Designing a nanobody against a WG repeat-containing protein

The target is a WG repeat-containing protein from Flavobacteriia, and the sequence used here may be just one domain of it. Its binding site is built mostly from loops.

Target sequence: MKKYLLLLLLSVSLNGMAQEKNHYKKVFNYGEYKTDWALVQNITGTYGFINKEGKEVVPAIYLKIYPFETHKNKKYALIKNVAGAYGFIDENGQEAVKAIYWKKEEATQQLTMLTKK

Starting binder, a nanobody (VHH) of 119 residues: EVQLVESGGGLVQAGGSLRLSCAASGFTDPALYMYWYRQAPGKQRVVVASISSDGPTAYSNSVKGRFTISRDNAKNTVYLQMNSLKPEDTAVYYCARLGRVGGLYLLHWGQGTQVTVSS

In silico complex, binder last:
């Protein structure tokens, strides 16, 4: 059962979890946000992404990850961290706009400035 | 045992300056983000300034141009330089750290330091 596996992973977890395998409370379907990525939720309820190989491409540290949207022919997803700050991740899983802005509009303004290049 | 300790608060006249420090100890990983918040009497705690691990900063509109957040990674310390202080800056100032602890990404808070700006 998945609940027993989760409890087992918690009991084994701190040293083993850091190496190769991330054990999540929930793994969502691939392709809902991006074709090769699955949204994952860790035990504290925060979200990230894994790829098809099971590697963490976005660390599970966000309270919310919004759908990817196109900005100047590139796609970005708005994110909100546990401190309540907004930023954006790109299609490589990197924070193109760091999660230091406190309104969505502020983070979006920074993204607009970056994509004018 | 992880800990954040703010210092540098006090009583200052309007127009004056203070420098707050937030020393982090017991953390084995670098912080992803450090934040300063403040809470005025009877009000909610609100963000003042943010800094990411690689340098970018942001400020609330009420302090932009007057306050500067910075960090010294060798000392595991974040600073808030507060210039041109106003009575409305009177509050308890808290630092907060978002980073990895024990395989989890967690937000930790300091106990706060009082800043009082008299007219």
């Amino acid at each position: 059962m998945k609940k027993y596996l989760l409890l087992l992973l918690l009991s084994v977890s701190l040293n083993g979890m850091a190496q190769e395998k991330n054990h999540y409370k929930k793994v969502f379907n691939y392709g809902e946000y991006k074709t090769d990525w699955a949204l994952v939720q860790n035990i504290t309820g925060t979200y990230g992404f894994i790829n098809k190989e099971g590697k963490e491409v976005v660390p599970a540290i966000y309270l919310k990850i919004y759908p990817f949207e196109t900005h100047k022919n590139k796609k970005y997803a708005l994110i909100k961290n546990v401190a309540g700050a907004y930023g954006f991740i790109d299609e490589n899983g990197q924070e193109a706009v760091k999660a230091i802005y406190w309104k969505k509009e502020e983070a979006t303004q920074q993204l607009t400035m970056l994509t004018k290049k | 045992e992880v800990q954040l300790v703010e210092s540098g608060g006090g009583l200052v006249q309007a127009g004056g300056s203070l420098r707050l420090s937030c020393a982090a100890s017991g953390f084995t990983d670098p912080a992803l983000y450090m934040y300063w918040y403040r809470q005025a009497p009877g009000k909610q705690r609100v963000v003042v300034a943010s800094i990411s691990s690689d340098g970018p900063t942001a400020y609330s509109n009420s302090v932009k141009g007057r306050f500067t957040i910075s960090r010294d990674n060798a000392k595991n310390t974040v600073y808030l330089q507060m210039n041109s202080l106003k009575p409305e800056d009177t509050a308890v100032y808290y630092c907060a750290r978002l980073g990895r602890v024990g395989g989890l990404y967690l937000l930790h808070w300091g106990q706060g330091t009082q800043v009082t700006v008299s007219s």

Numbering runs sequentially along each chain and follows no antibody scheme. The target's site mixes nonpolar residues (I43, P59, I61, V82, A83, A99, I100, W102) with polar ones (H23, N42, T44, N81) and charged ones (E56, E95, K98). The binder meets it with three loops, CDR1, CDR2 and CDR3, and part of its framework.

All structures and outcomes here are model predictions, so experiments might show something different. Each mutant carries substitutions in the binder and is compared with the baseline, the best design so far.

1. Problem: What follows from Y to R at position 35, S to D at 50 and S to L at 52? In CDR1, Y35 hydrogen-bonds to target N81 and A99 and rests against A83 and W102. In CDR2, S50 hydrogen-bonds to target I100 and W102, and S52 touches K98. Solution: The modelled interface deteriorates sharply, and no reliable pose emerges. Two new charges beside a largely nonpolar patch may be costly.

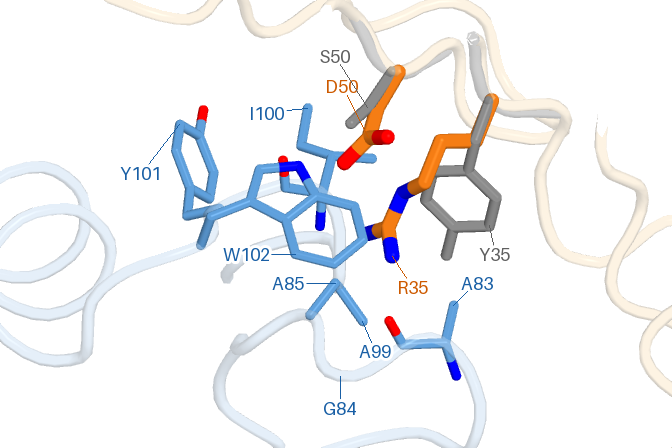
Y to R at 35 and S to D at 50 are overlaid on the earlier pose, with old side chains gray, new ones orange and target residues, including A83, I100 and W102, blue. Dashes in these pictures mark polar contacts in a single prediction; the description keeps to bonds found in a majority of the models.

2. Problem: In CDR3, L104 lies against target I43 and T44, and L107 against V82 and A83. How do L to V at position 104 and L to N at 107 fare? Solution: Predicted affinity is far lower, and the binder cannot be placed with confidence. Shortening one leucine and making the other polar probably weakens nonpolar packing.

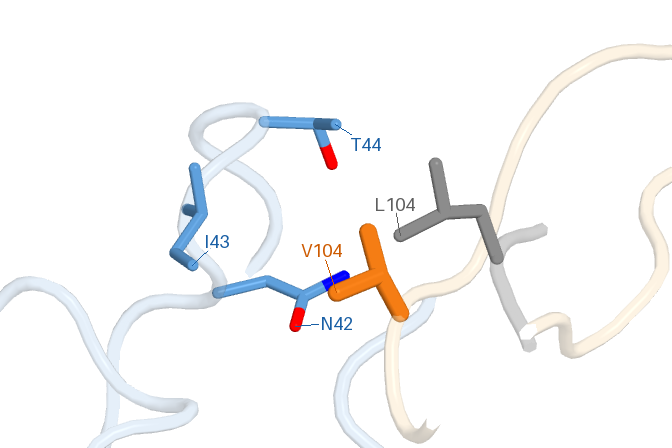
L to V at 104 is shown beside target N42, I43 and T44.

3. Problem: What if Y to R at position 35 comes with S to T at 52 and D to T at 54? Binder Y35 contacts target N81, A83, A99 and W102, while S52 touches target K98 and D54 forms a salt bridge with it. Solution: The calculation strongly disfavors this mutant and finds no dependable pose. Arginine at 35, shared with mutant 1, is a suspect, though removing the salt bridge could also matter.

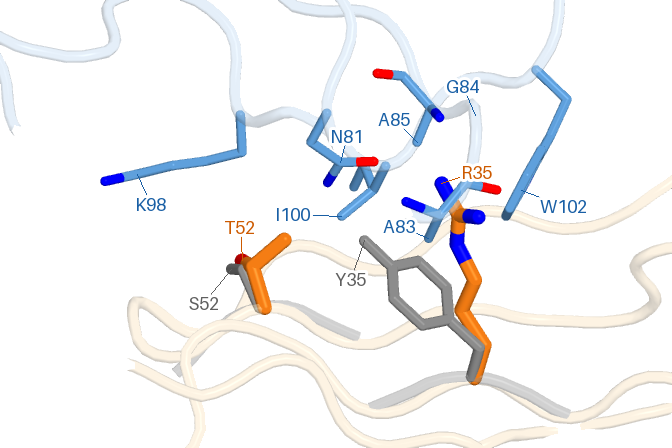
Y to R at 35 and S to T at 52 are overlaid on the earlier pose near target N81, K98 and W102.

4. Problem: Binder P56 rests on target K98, and binder G102 has no steady partner. What do P to G at position 56 and G to S at 102 do? Solution: The mutant comes out behind in the prediction. G56 only grazes target I100, S102 finds no lasting contact, and binder Y35 and S50 lose their hydrogen bonds to the target backbone. Flexible glycine may loosen CDR2.

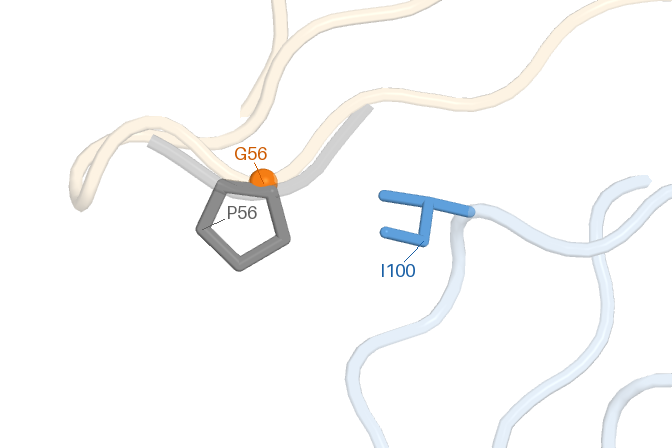
P to G at 56 appears near target I100, with the old binder laid onto the new pose.

5. Problem: What is the effect of A to M at position 58 and G to M at 102? Binder A58 sits against target I100 and Y101, whereas G102 makes no regular contact. Solution: The pair is predicted to destabilize the complex greatly, leaving the pose uncertain. Methionine may be too long for the space at 58.

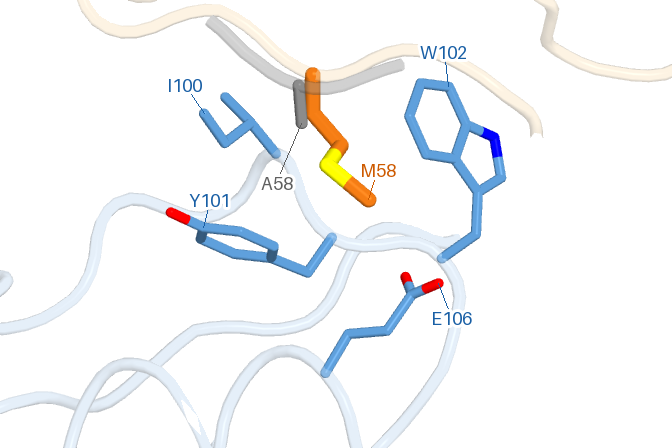
A to M at 58 is shown with target I100, Y101 and W102.

6. Problem: Binder S50 hydrogen-bonds to target W102 and the I100 backbone, and binder P56 touches target K98. What comes of S to I at position 50 and P to A at 56? Solution: The modelled interface improves, and this mutant becomes the baseline. The pose shifts, bringing I50 against target A83 and W102 and A56 against target I100. Binder Y35 gives up its hydrogen bonds and gains contact with target V82. Nonpolar packing plausibly outweighs the lost bonds, although neither substitution can be credited alone.

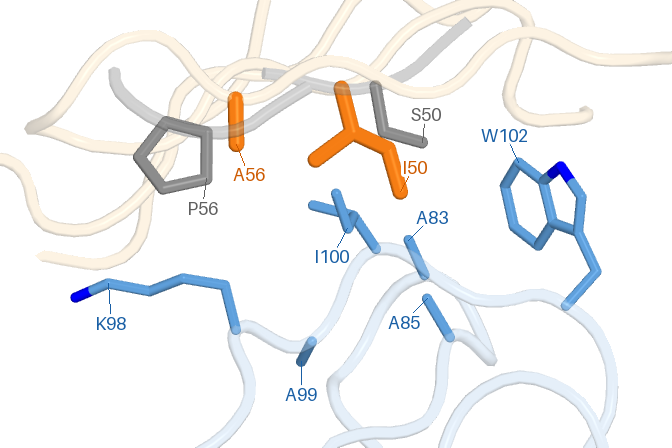
S to I at 50 and P to A at 56 are shown among target A83, K98, I100 and W102.

7. Problem: How does the binder take Y to F at positions 33 and 59, with G to S at 103? Y33 hydrogen-bonds to target E95 and the A99 backbone, the Y59 backbone bonds to target W102, and G103 brushes target H23. Solution: Predicted affinity is much lower, with no trustworthy pose. Losing the Y33 hydroxyl is the likeliest cause, since the bond at 59 needs no side chain.

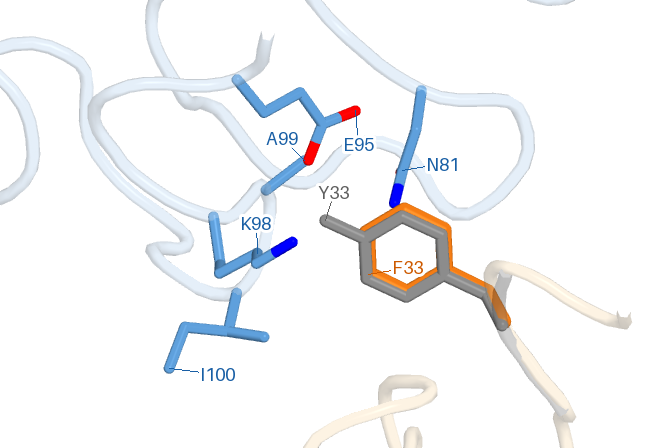
Y to F at 33 is overlaid on the earlier pose near target E95 and A99.

8. Problem: What about Y to F at position 59, G to T at 103 and L to I at 104? The old residues respectively bond to target W102, graze H23 and lie against I43. Solution: The prediction is essentially unchanged, and the baseline stays. F59 keeps the backbone bond, I104 still meets target I43, and T103 adds a hydrogen bond to target H23 without evident net gain. Tolerance of F59 here supports the suspicion about position 33 in mutant 7.

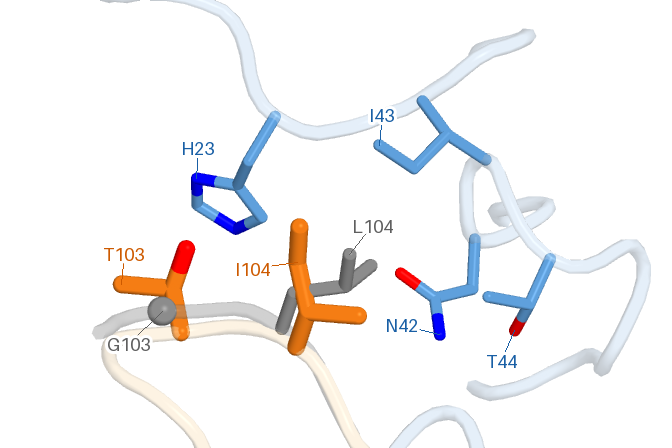
L to I at 104 and G to T at 103 appear beside target H23 and I43.

9. Problem: Binder D29 has no steady partner, A56 touches target I100, and L104 touches target I43. What results from D to F at position 29, A to F at 56 and L to P at 104? Solution: The mutant falls far behind in the prediction. F29 remains unengaged, F56 reaches target K98 and I100, and P104 meets target H23 and I43. Binder D54 regains its salt bridge, while A58 loses target W102. These contacts do not explain so large a drop.

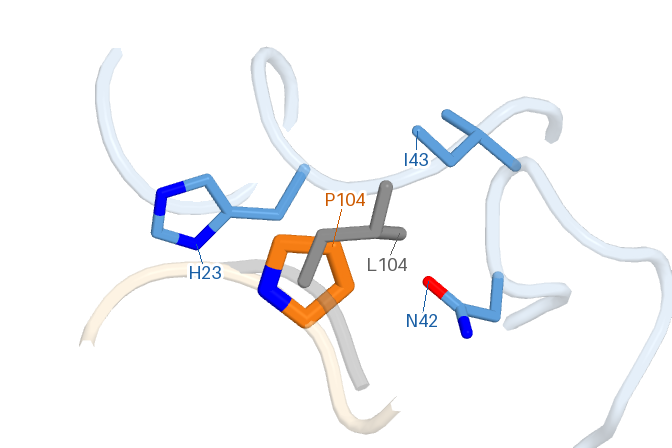
L to P at 104 is shown with target H23, N42 and I43.

10. Problem: What happens with Y to W at position 33 and L to F at 107? Binder Y33 bonds to target E95 and A99, and L107 lightly touches target V82. Solution: The modelled interface deteriorates severely, and no pose is convincing. Tryptophan probably cannot reproduce tyrosine's hydrogen-bond geometry, and either larger side chain may crowd the site.

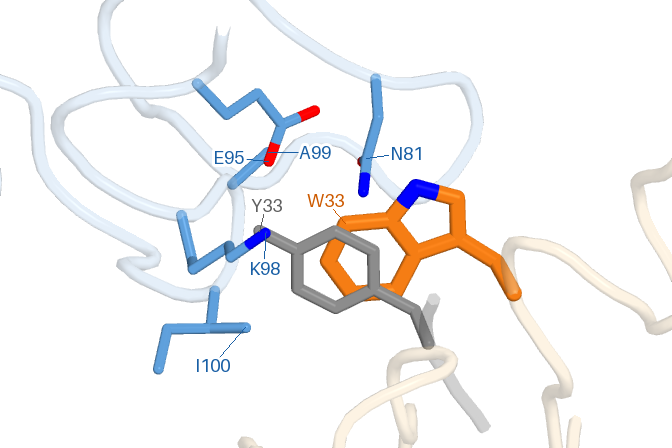
Y to W at 33 appears near target N81, E95 and A99.

11. Problem: Binder I50 contacts target A83 and W102, and A58 contacts target I100 and W102. How do I to L at position 50 and A to F at 58 compare? Solution: They are heavily disfavored by the calculation, which settles on no reliable pose. As in mutant 5, bulk at 58 may be responsible, though leucine's different branching could contribute.

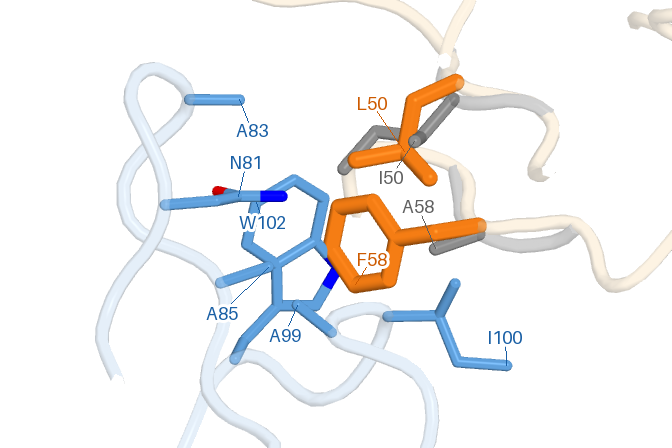
A to F at 58 and I to L at 50 are overlaid on the earlier pose beside target A83, I100 and W102.

12. Problem: What do Y to R at position 33 and A to S at 58 bring? Binder Y33 bonds to target E95 and A99, and A58 lies against target I100 and W102. Solution: Predicted affinity is lower. R33 forms a salt bridge with target E95 but lacks the bond to A99. S58 hydrogen-bonds to target I100 and W102, while binder Y35, I50 and A56 lose their respective contacts with target V82, A83 and I100. The new polar contacts apparently fail to repay these losses.

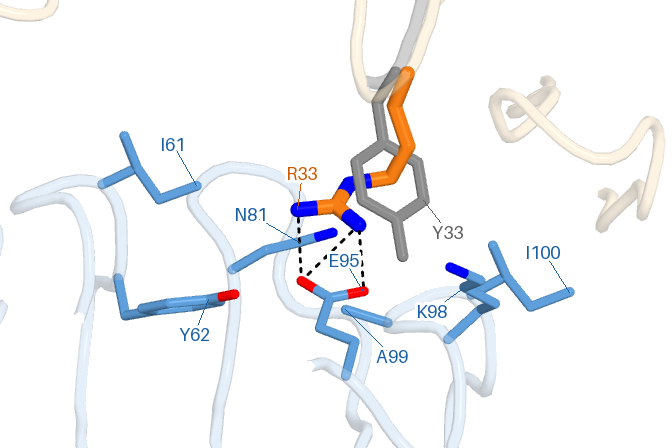
Y to R at 33 is shown among target E95, K98 and A99.

13. Problem: Binder G103 skims target H23, and Y105 covers target P59 and I61. What follows G to P at position 103 and Y to R at 105? Solution: The substitutions are predicted to destabilize the complex. P103 still hardly reaches H23. R105 touches target A60 and I61 and pairs with E56, but binder R100 loses its own salt bridge to E56. The mutant seems to give up an aromatic contact merely to swap salt bridges.

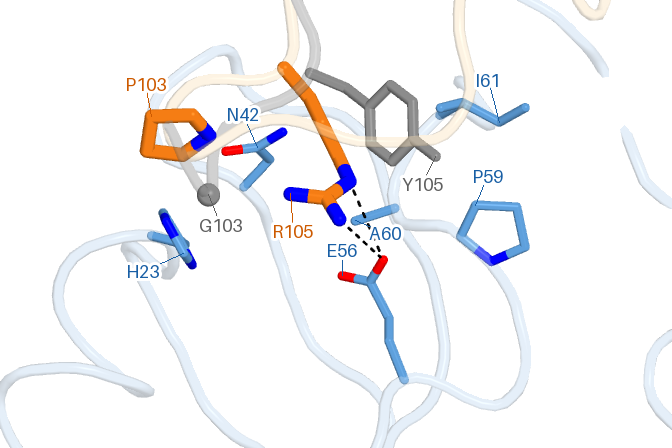
Y to R at 105 and G to P at 103 appear with target H23, E56, P59 and I61.

14. Problem: How do D to P at position 54 and L to W at 106 fare? Binder D54 makes only glancing contact with target K98, as does L106 with target T44. Solution: The mutant comes out far behind in the prediction, without a credible pose. Such light contacts explain little, but proline might distort CDR2, or tryptophan might not fit.

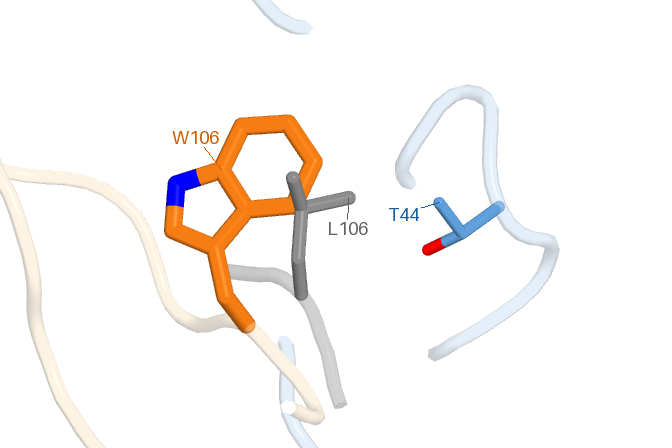
L to W at 106 is overlaid on the earlier pose near target T44.

15. Problem: Binder I50 sits against target A83 and W102, the Y59 backbone bonds to W102, and L104 meets target I43. What comes of I to R at position 50, Y to P at 59 and L to I at 104? Solution: Predicted affinity is far lower, and the binder's placement is unresolved. Since I104 is tolerated in mutant 8, a buried charge at 50 or a constrained backbone at 59 is the likelier cause.

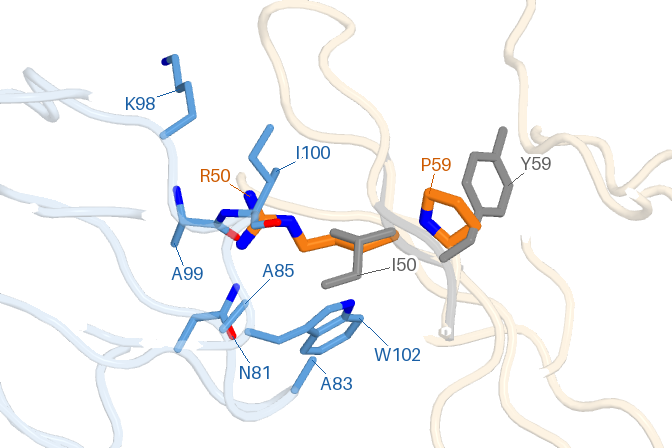
I to R at 50 and Y to P at 59 are overlaid on the earlier pose near target A83, I100 and W102.

16. Problem: What is the effect of Y to L at position 35 and I to Q at 50? Binder Y35 rests on target V82 and A83, and I50 on target A83 and W102. Solution: The calculation strongly disfavors the pair. L35 retains only target A83. Q50 hydrogen-bonds to target N81 and the A99 backbone but leaves W102, and binder Y33 loses its hold on A99. Polar bonds again seem a poor replacement for packing in this patch.

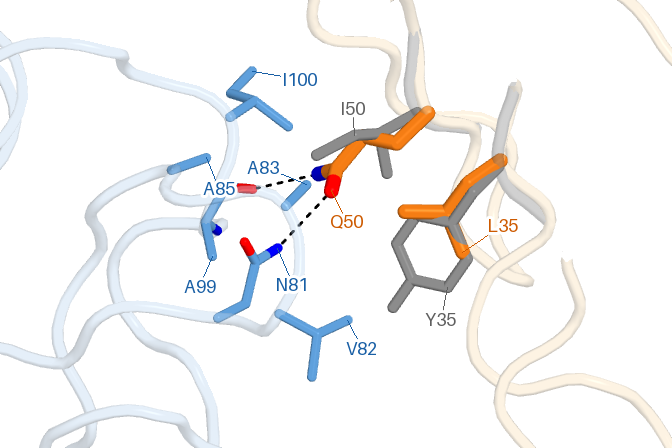
I to Q at 50 and Y to L at 35 appear near target N81, A83 and A99, with the old binder laid onto the new pose.

17. Problem: Binder S53 brushes target K98, binder L98 lies against target I61 and V82, and L104 touches target I43. What results from S to M at position 53, L to E at 98 and L to Q at 104? Solution: Predicted affinity is higher, and the mutant becomes the baseline. M53 has no steady contact, and E98 keeps only target I61. Q104 lies against target H23 and I43 and hydrogen-bonds to the backbone of both. Those bonds plausibly supply the gain, but no mutant isolates them.

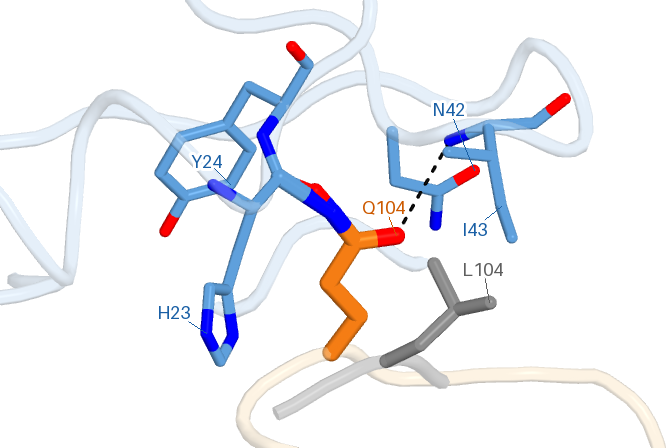
L to Q at 104 is shown with target H23, Y24, N42 and I43.

Mutant 17 is the best design overall. It carries S to I at position 50, S to M at 53, P to A at 56, L to E at 98 and L to Q at 104. It comes out far ahead of the start in the prediction, with moderate confidence in its modelled interface.

Final sequence: EVQLVESGGGLVQAGGSLRLSCAASGFTDPALYMYWYRQAPGKQRVVVAIISMDGATAYSNSVKGRFTISRDNAKNTVYLQMNSLKPEDTAVYYCAREGRVGGQYLLHWGQGTQVTVSS

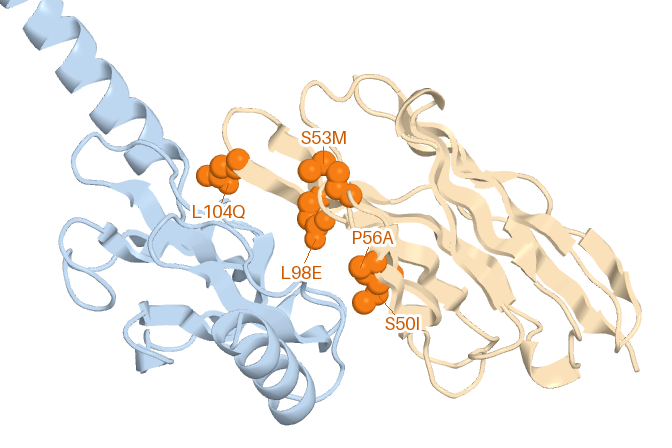
The whole final complex shows the target in pale blue and the binder in pale orange, with side chains that differ from the start as orange spheres.

The predictions favor a binder that covers target V82, A83, I100 and W102 with closely fitting, mostly nonpolar side chains: tyrosine at 35, valine at 47, isoleucine at 50, leucine at 107 and small alanines at 56 and 58. Beside this patch, they favor tyrosine at 33 to hydrogen-bond with target E95 and A99, and a backbone at 59 that can bond to target W102. In CDR3, the preferred arrangement has R100 paired with target E56, Y105 over target P59 and I61, and Q104 reaching the backbone of target H23 and I43.

The calculation disfavors mutants that replace Y33 or Y35, put charge at 50, add bulk at 56 or 58, or trade packing around target A83 for polar contacts. Because every mutant combines substitutions, each of these preferences remains an inference.